Target, the GTPase RsgA from Roseobacteraceae (possibly just one domain of it): MTRDYSNFLLQPARDAGTHANLSPLQALGWHPFFAQQISVDELTATPPVRVVEVHRNGLHVLGENVDAMLPPRPNVTVGDWLMLDSSHPRSSRVLERTSLIKRRAPGTDRQEQLIAANIDTAFIVTSCNQDFKVARLERYAALAFEAGITPVIVLTKTDLVMDAQSYIDAARSVIHGQEIGQLWSRALDV

Starting design, a 65-residue minibinder: DRFLFEKLLEALAKPFPPGDVENAIIFHGDKIFVVEFPRKSSRRRLRVRRIDPDRKFIVLRNFRS

A model of the two together, with the target as the first chain:
Amino acid sequence: MTRDYSNFLLQPARDAGTHANLSPLQALGWHPFFAQQISVDELTATPPVRVVEVHRNGLHVLGENVDAMLPPRPNVTVGDWLMLDSSHPRSSRVLERTSLIKRRAPGTDRQEQLIAANIDTAFIVTSCNQDFKVARLERYAALAFEAGITPVIVLTKTDLVMDAQSYIDAARSVIHGQEIGQLWSRALDV
Amino acid sequence: DRFLFEKLLEALAKPFPPGDVENAIIFHGDKIFVVEFPRKSSRRRLRVRRIDPDRKFIVLRNFRS
Repeated sequence: MTRDYSNFLLQPARDAGTHANLSPLQALGWHPFFAQQISVDELTATPPVRVVEVHRNGLHVLGENVDAMLPPRPNVTVGDWLMLDSSHPRSSRVLERTSLIKRRAPGTDRQEQLIAANIDTAFIVTSCNQDFKVARLERYAALAFEAGITPVIVLTKTDLVMDAQSYIDAARSVIHGQEIGQLWSRALDV
Repeated sequence: DRFLFEKLLEALAKPFPPGDVENAIIFHGDKIFVVEFPRKSSRRRLRVRRIDPDRKFIVLRNFRS
């Protein structure tokens, strides 16, 4: 069975604006930003795979004909693309990212932990009640900003309070202080 | 509570001009989820990944939507 690898290479648009079927890698989020980073020889020798889960036992990766567990690795997170070296999985090359969300661990350990890579949108969801904390919103908005992602603050339970506007105003101030972002209000019980 | 989280996901799936939000991160309280929304032209199913700050509870879930 021969697979068509033309979708691994940077190519002109071939059915732009249509509902064409995606290749298996495109369906996992493969696109020209990643394809530009690899040679044809690498596609054959070390096929690309995406990290879809990180846990203490290892990494779950998916590729065109790959569904595998790899040994755990530092500095790799959900959303990363690897060029899988099946002989030396720990040496699989990590492709450059479009975005990386990371945060400093709370408490006395100030080490940064990687949250996710190659993310398009960050939603910051909070209720219009005592769980609303401006400082938390500011921290998450800053994480999104540092990752190059426009945050969307989502206020919920707006129908359960008499003065939802004061929560809206406070959330808007967080977005305005970062000079980027969107605010959504929802009567949603979450 | 899973039912309410799915309602949240549906509400978030309408963001922006339609189309191309494929991967999102959701901060909800102290919980972090990574969600893959289907592209408008894609048959991929919605996949939800929870990232627990403690790392012991990173849970991947795929939802049919």

The site centred on an exposed target strand around Thr121 to Val125, which the binder's first strand joined through backbone hydrogen bonds. The binder's first helix lay against target Phe123, Val125 and Trp184, while other segments reached target Ala27, Leu28 and Val52. Every structure and binding effect described here is a computed prediction, not a measurement.

V21P weakened the modelled interaction. Binder Val21 sat in the loop leading into the first strand, just grazing target Asp120 and Thr121. The mutant could not be placed reliably, but proline restricts the backbone and may have disturbed the approach to the strand pairing.

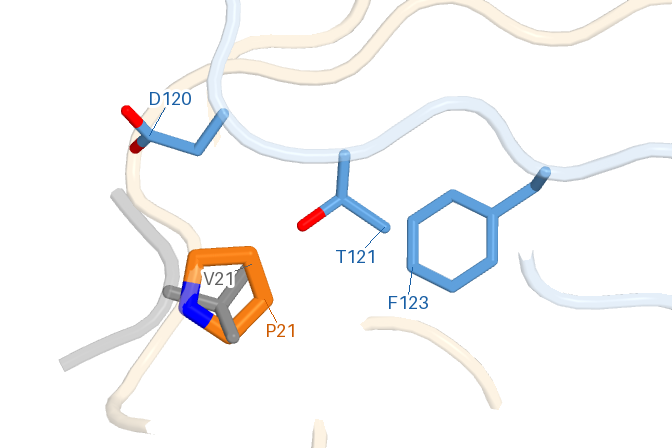
V21P near target Asp120, Thr121 and Phe123, with the old side chain in gray, the new one in orange and target residues in blue. Each close-up shows one of several predicted models, with close polar atoms joined by dashes; the text counts only contacts that most of the models share.

D30F sent computed binding down sharply. Binder Asp30, in the loop after the first strand, had formed a salt bridge with target Arg136. Phenylalanine cannot pair with that charge, a plausible cause, although the mutant's position on the target was uncertain.

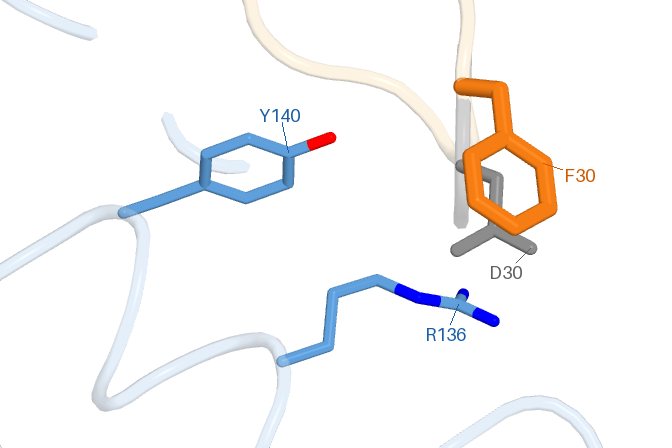
D30F with target Arg136 and Tyr140.

R44K left predicted affinity about the same. Arg44, in the binder's second helix, had rested on target Ala27 and Leu28. Lysine made no lasting contact, the binder shifted, and its Phe27 left target Leu143. Those contacts seemed dispensable, but the starting design remained the current lead.

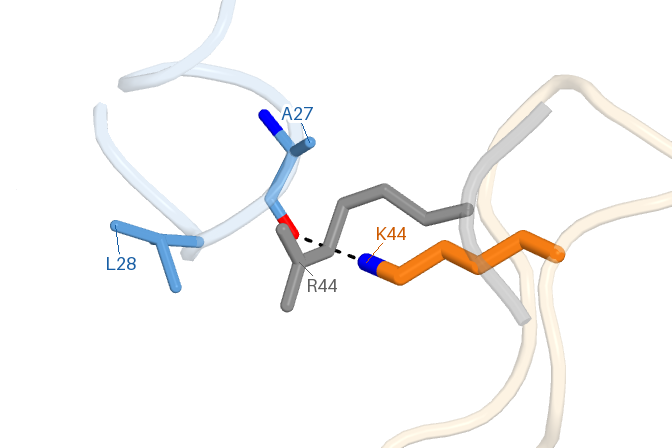
R44K with target Ala27 and Leu28.

P18L/F57Y was predicted to bind more weakly. Neither binder loop residue had touched the target consistently, and the mutant gave no trustworthy pose. The contacts offered no explanation, and the two mutations could not be separated here.

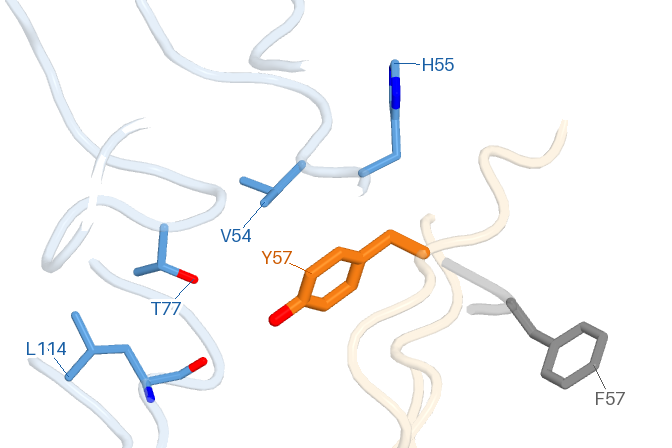
F57Y, laid onto the earlier design's pose, with target Val54, His55, Thr77 and Leu114.

I26L made the design less likely to bind, by the model. Ile26, in the binder's pairing strand, had leaned on target Phe123, and with leucine the docking became uncertain. Beta-branched residues favor strands, so isoleucine may have supplied backbone preference as well as a hydrophobic fit.

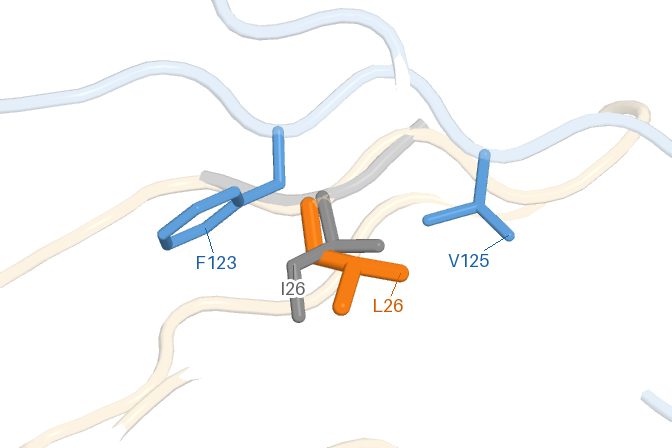
I26L with target Phe123 and Val125.

P15R strengthened the modelled interaction and became the current lead. At the end of the binder's first helix, arginine lay against target Trp184, as proline had. Its long chain and flat charged tip can suit an aromatic ring, which may have helped. The pose also moved: binder Arg39 gained a hydrogen bond to the backbone of target Ala27, while coming near the like-charged target Arg50, and binder Leu8 left target Val190.

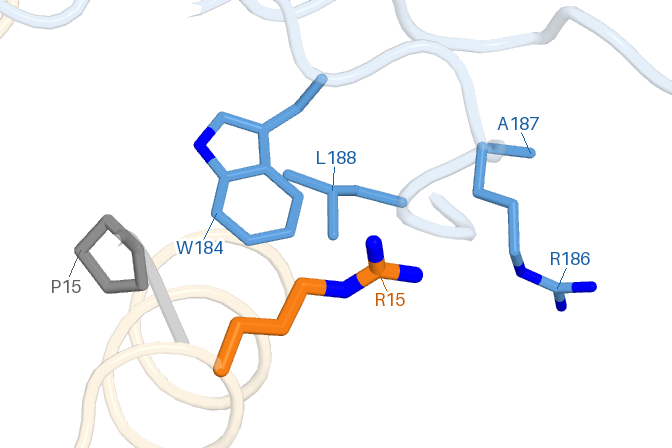
P15R, with the old binder laid onto the new pose, beside target Trp184, Arg186, Ala187 and Leu188.

E22N/N62T was expected to reduce affinity and was dropped. Asparagine at binder position 22 kept the backbone hydrogen bond to target Asp120 and removed a close pairing of negative charges. Position 62, in the binder's third strand, had no stable contact either way. The binder shifted and its Ala24 met target Thr121, but none of this explained the decline.

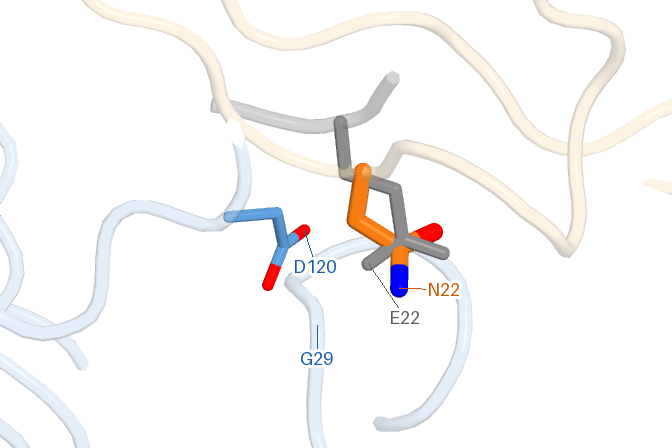
E22N with target Gly29 and Asp120.

With E36T/S41E, computed binding went up, and the current lead now carried both alongside P15R. Glu36, in the binder's second strand, had made no sustained contact, whereas threonine touched target Leu28 and hydrogen-bonded to target Arg50. Its methyl and hydroxyl seem suited to that mixed surface. Binder Ser41 had skimmed target Ala20 and Asn21, and glutamate found no regular partner.

In the adjusted pose, binder Leu8 and His28 reached target Val190, and binder Val34 met target Val78. Binder Phe37 left target Phe123, and binder Arg39 lost both its hydrogen bond and its unfavorable closeness to target Arg50. Neither mutation was tested alone, so the credit belonged to the pair.

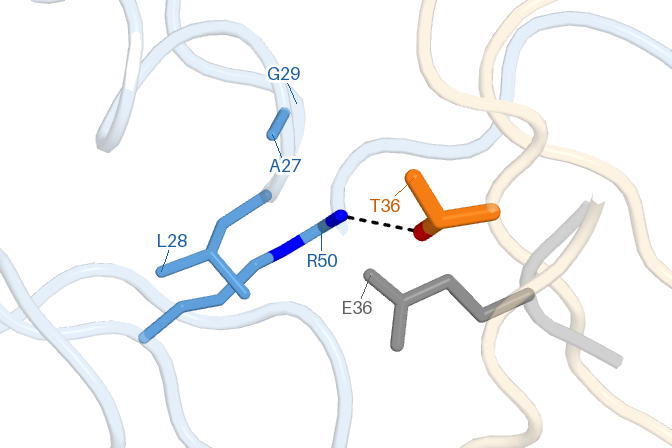
E36T with target Ala27, Leu28, Gly29 and Arg50.

V21P/F57Y was predicted to bind more weakly than the current lead. Binder Val21 by now nestled against target Thr121 and Phe123, but proline went to target Gly29 and His31 instead. Binder Tyr57 stayed clear of the target. As the binder moved, it gained contacts with target Asp120 and Leu22 but lost those with target Val190 and its Pro38 left target Ala27.

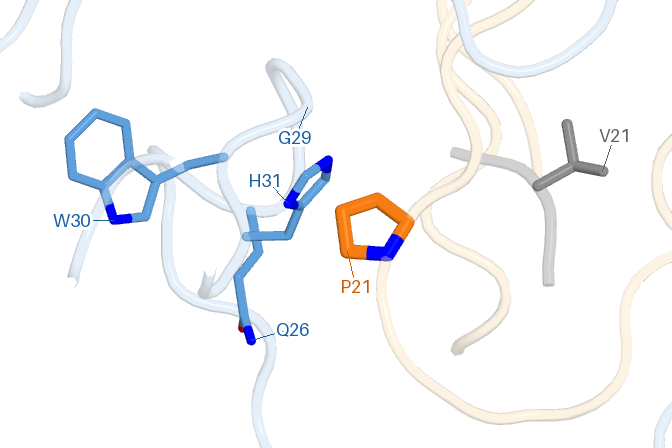
V21P, with the old binder laid onto the new pose, beside target Gln26, Gly29, Trp30 and His31.

For N23Q, the modelled interaction got weaker. At the start of the binder's pairing strand, glutamine kept asparagine's hydrogen bonds to target Arg50, Asp120 and Thr121 and its contact with target Ile119, and added packing on target Asp120. Elsewhere, binder Arg50 lost a salt bridge to target Asp67. The longer side chain may have fitted this junction less well, though the local contacts showed no clear defect.

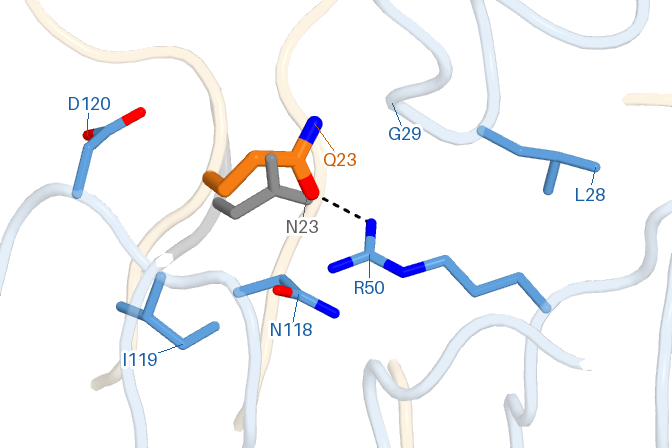
N23Q with target Leu28, Gly29, Arg50, Asn118, Ile119 and Asp120.

V21P alone on the current lead was far less likely to bind, by the model. Proline again gave up target Thr121 and Phe123, this time touching only target Gly29. The binder's first helix and the loop after it found target Leu183, Val154 and Gly181, but the same contacts with target Val190 and Ala27 disappeared. All three proline mutants fared worse, suggesting that this loop needed valine's shape or backbone freedom.

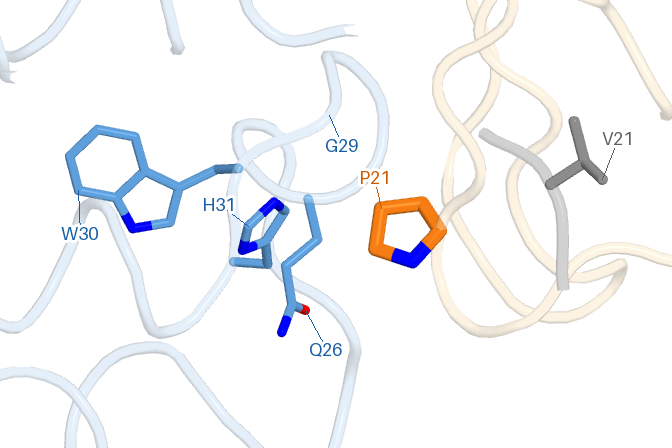
V21P, with the old binder laid onto the new pose, near target Gln26, Gly29, Trp30 and His31.

A24S lowered computed binding. Serine in the binder's pairing strand still touched target Phe123, but probably paid a price for putting a hydroxyl against a hydrophobic ring. Binder His28 lost target Val190, and new contacts with target Gly29 and Asp120 did not compensate.

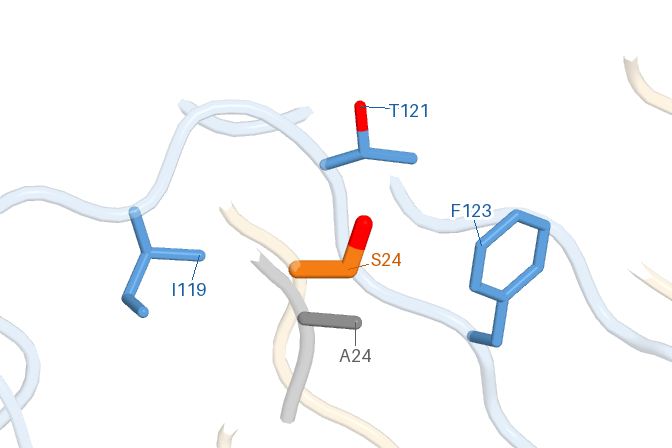
A24S with target Ile119, Thr121 and Phe123.

F57Y by itself was expected to enhance affinity, and it joined the current lead. Neither ring at this binder loop position engaged the target steadily, so the effect was presumably indirect. Binder Arg39 gained a backbone hydrogen bond to target Gln26 and binder Arg61 met target Val52, while binder Leu8 left target Val190. This pointed to V21P as the liability in V21P/F57Y, and less firmly to P18L in the pair tested on the starting design.

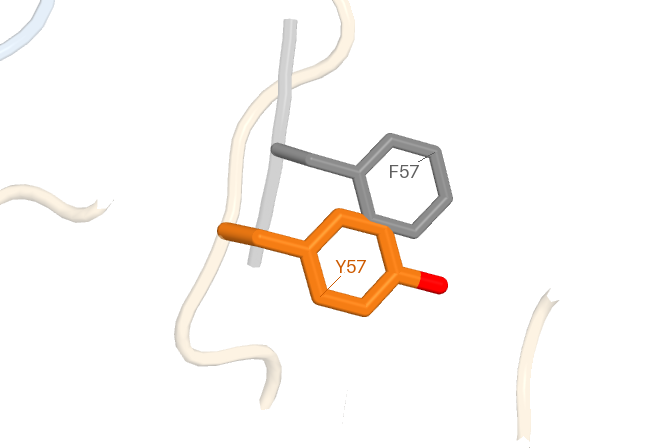
F57Y, with no target residue near enough to be drawn.

D20E/N23Q was predicted to bind more weakly. Binder Asp20 had brushed target Asp120, and glutamate lost even that. In the current lead, binder Asn23 touched target Gly29 and hydrogen-bonded to its backbone. Glutamine traded those contacts for target Ile119 while keeping the strand pairing and the bond to target Arg50. The shifted binder gained a contact with target Trp184, but its Thr36, Pro38 and Arg39 lost their hold on target Ala27 and Gln26.

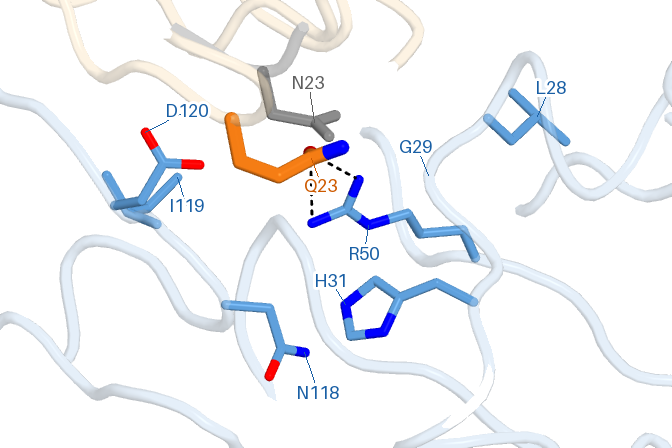
N23Q with target Leu28, Gly29, His31, Arg50, Asn118, Ile119 and Asp120.

K7R/N23Q made the modelled interaction much weaker. Lys7, in the binder's first helix, had formed a salt bridge with target Asp189, whereas arginine, despite the same charge, only grazed target Ala187 and Leu188. Binder Gln23 again missed target Gly29. The pose changed, with binder Leu4 leaving target Val190 and binder Thr36 and Pro38 leaving target Ala27. The lost salt bridge may have added to glutamine's cost, but K7R was never isolated.

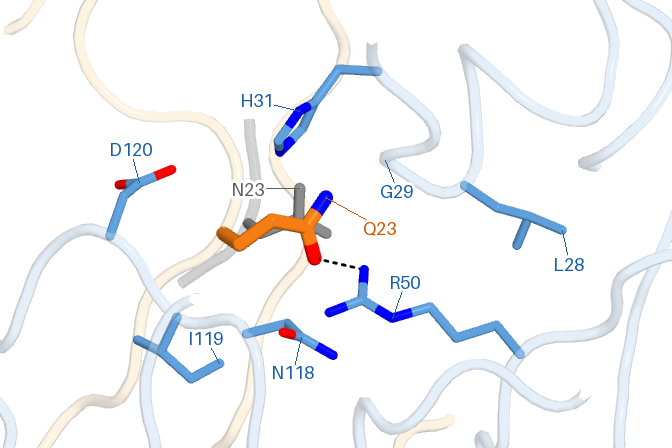
N23Q beside target Leu28, Gly29, His31, Arg50, Asn118, Ile119 and Asp120.

V48S made no real difference to computed binding and was not kept. Binder Val48, in a loop, had rested on target Val66, while serine only skimmed target Leu9 and Leu10. Binder Phe37 regained target Phe123, so either the valine contact mattered little or the changes offset each other.

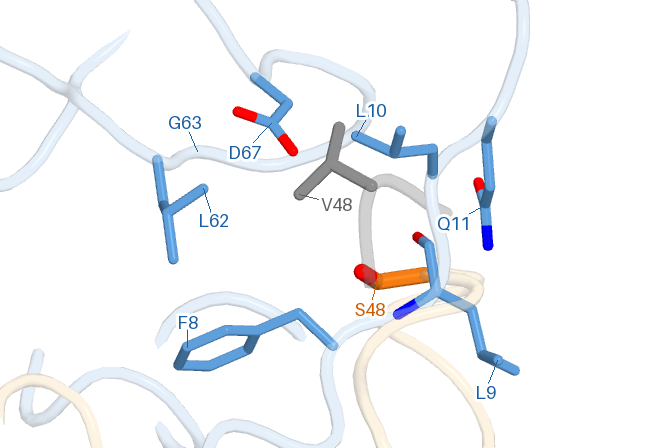
V48S with target Phe8, Leu9, Leu10, Gln11, Leu62, Gly63 and Asp67.

The best design overall was P15R/E36T/S41E/F57Y, predicted to bind much more tightly than the start, with a confidently modelled interface: DRFLFEKLLEALAKRFPPGDVENAIIFHGDKIFVVTFPRKESRRRLRVRRIDPDRKYIVLRNFRS

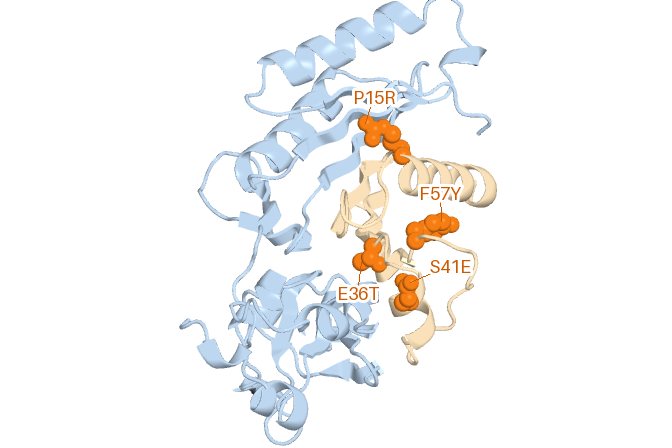
The whole final complex, with the target in pale blue, the binder in pale orange and side chains that differ from the start as orange spheres.

For this target, the predictions favored a binder strand, positions 23 to 27, paired with the backbone from target Asp120 to Val125. Around target Phe123 they favored nonpolar side chains: binder Val21, Ala24 and Ile26, with Leu12 and Phe16 also covering the ring. Binder Ile25 and Phe27 supplied further hydrophobic packing, though they were never varied. Binder position 23 did best with the short amide of asparagine, reaching target Gly29 and Arg50.

Around that core, the model preferred binder Arg15 on target Trp184, Thr36 by target Leu28 and Arg50 (tested only with Glu41), and Tyr57 away from the contact surface. Binder Lys7, paired with target Asp189, looked worth keeping, as did Asp30, although its salt bridge to target Arg136 was absent from the final pose. Binder positions 44 and 48 each tolerated the one substitution tried. The predictions argued against proline at 21, glutamine at 23, serine at 24, leucine at 26 and phenylalanine at 30.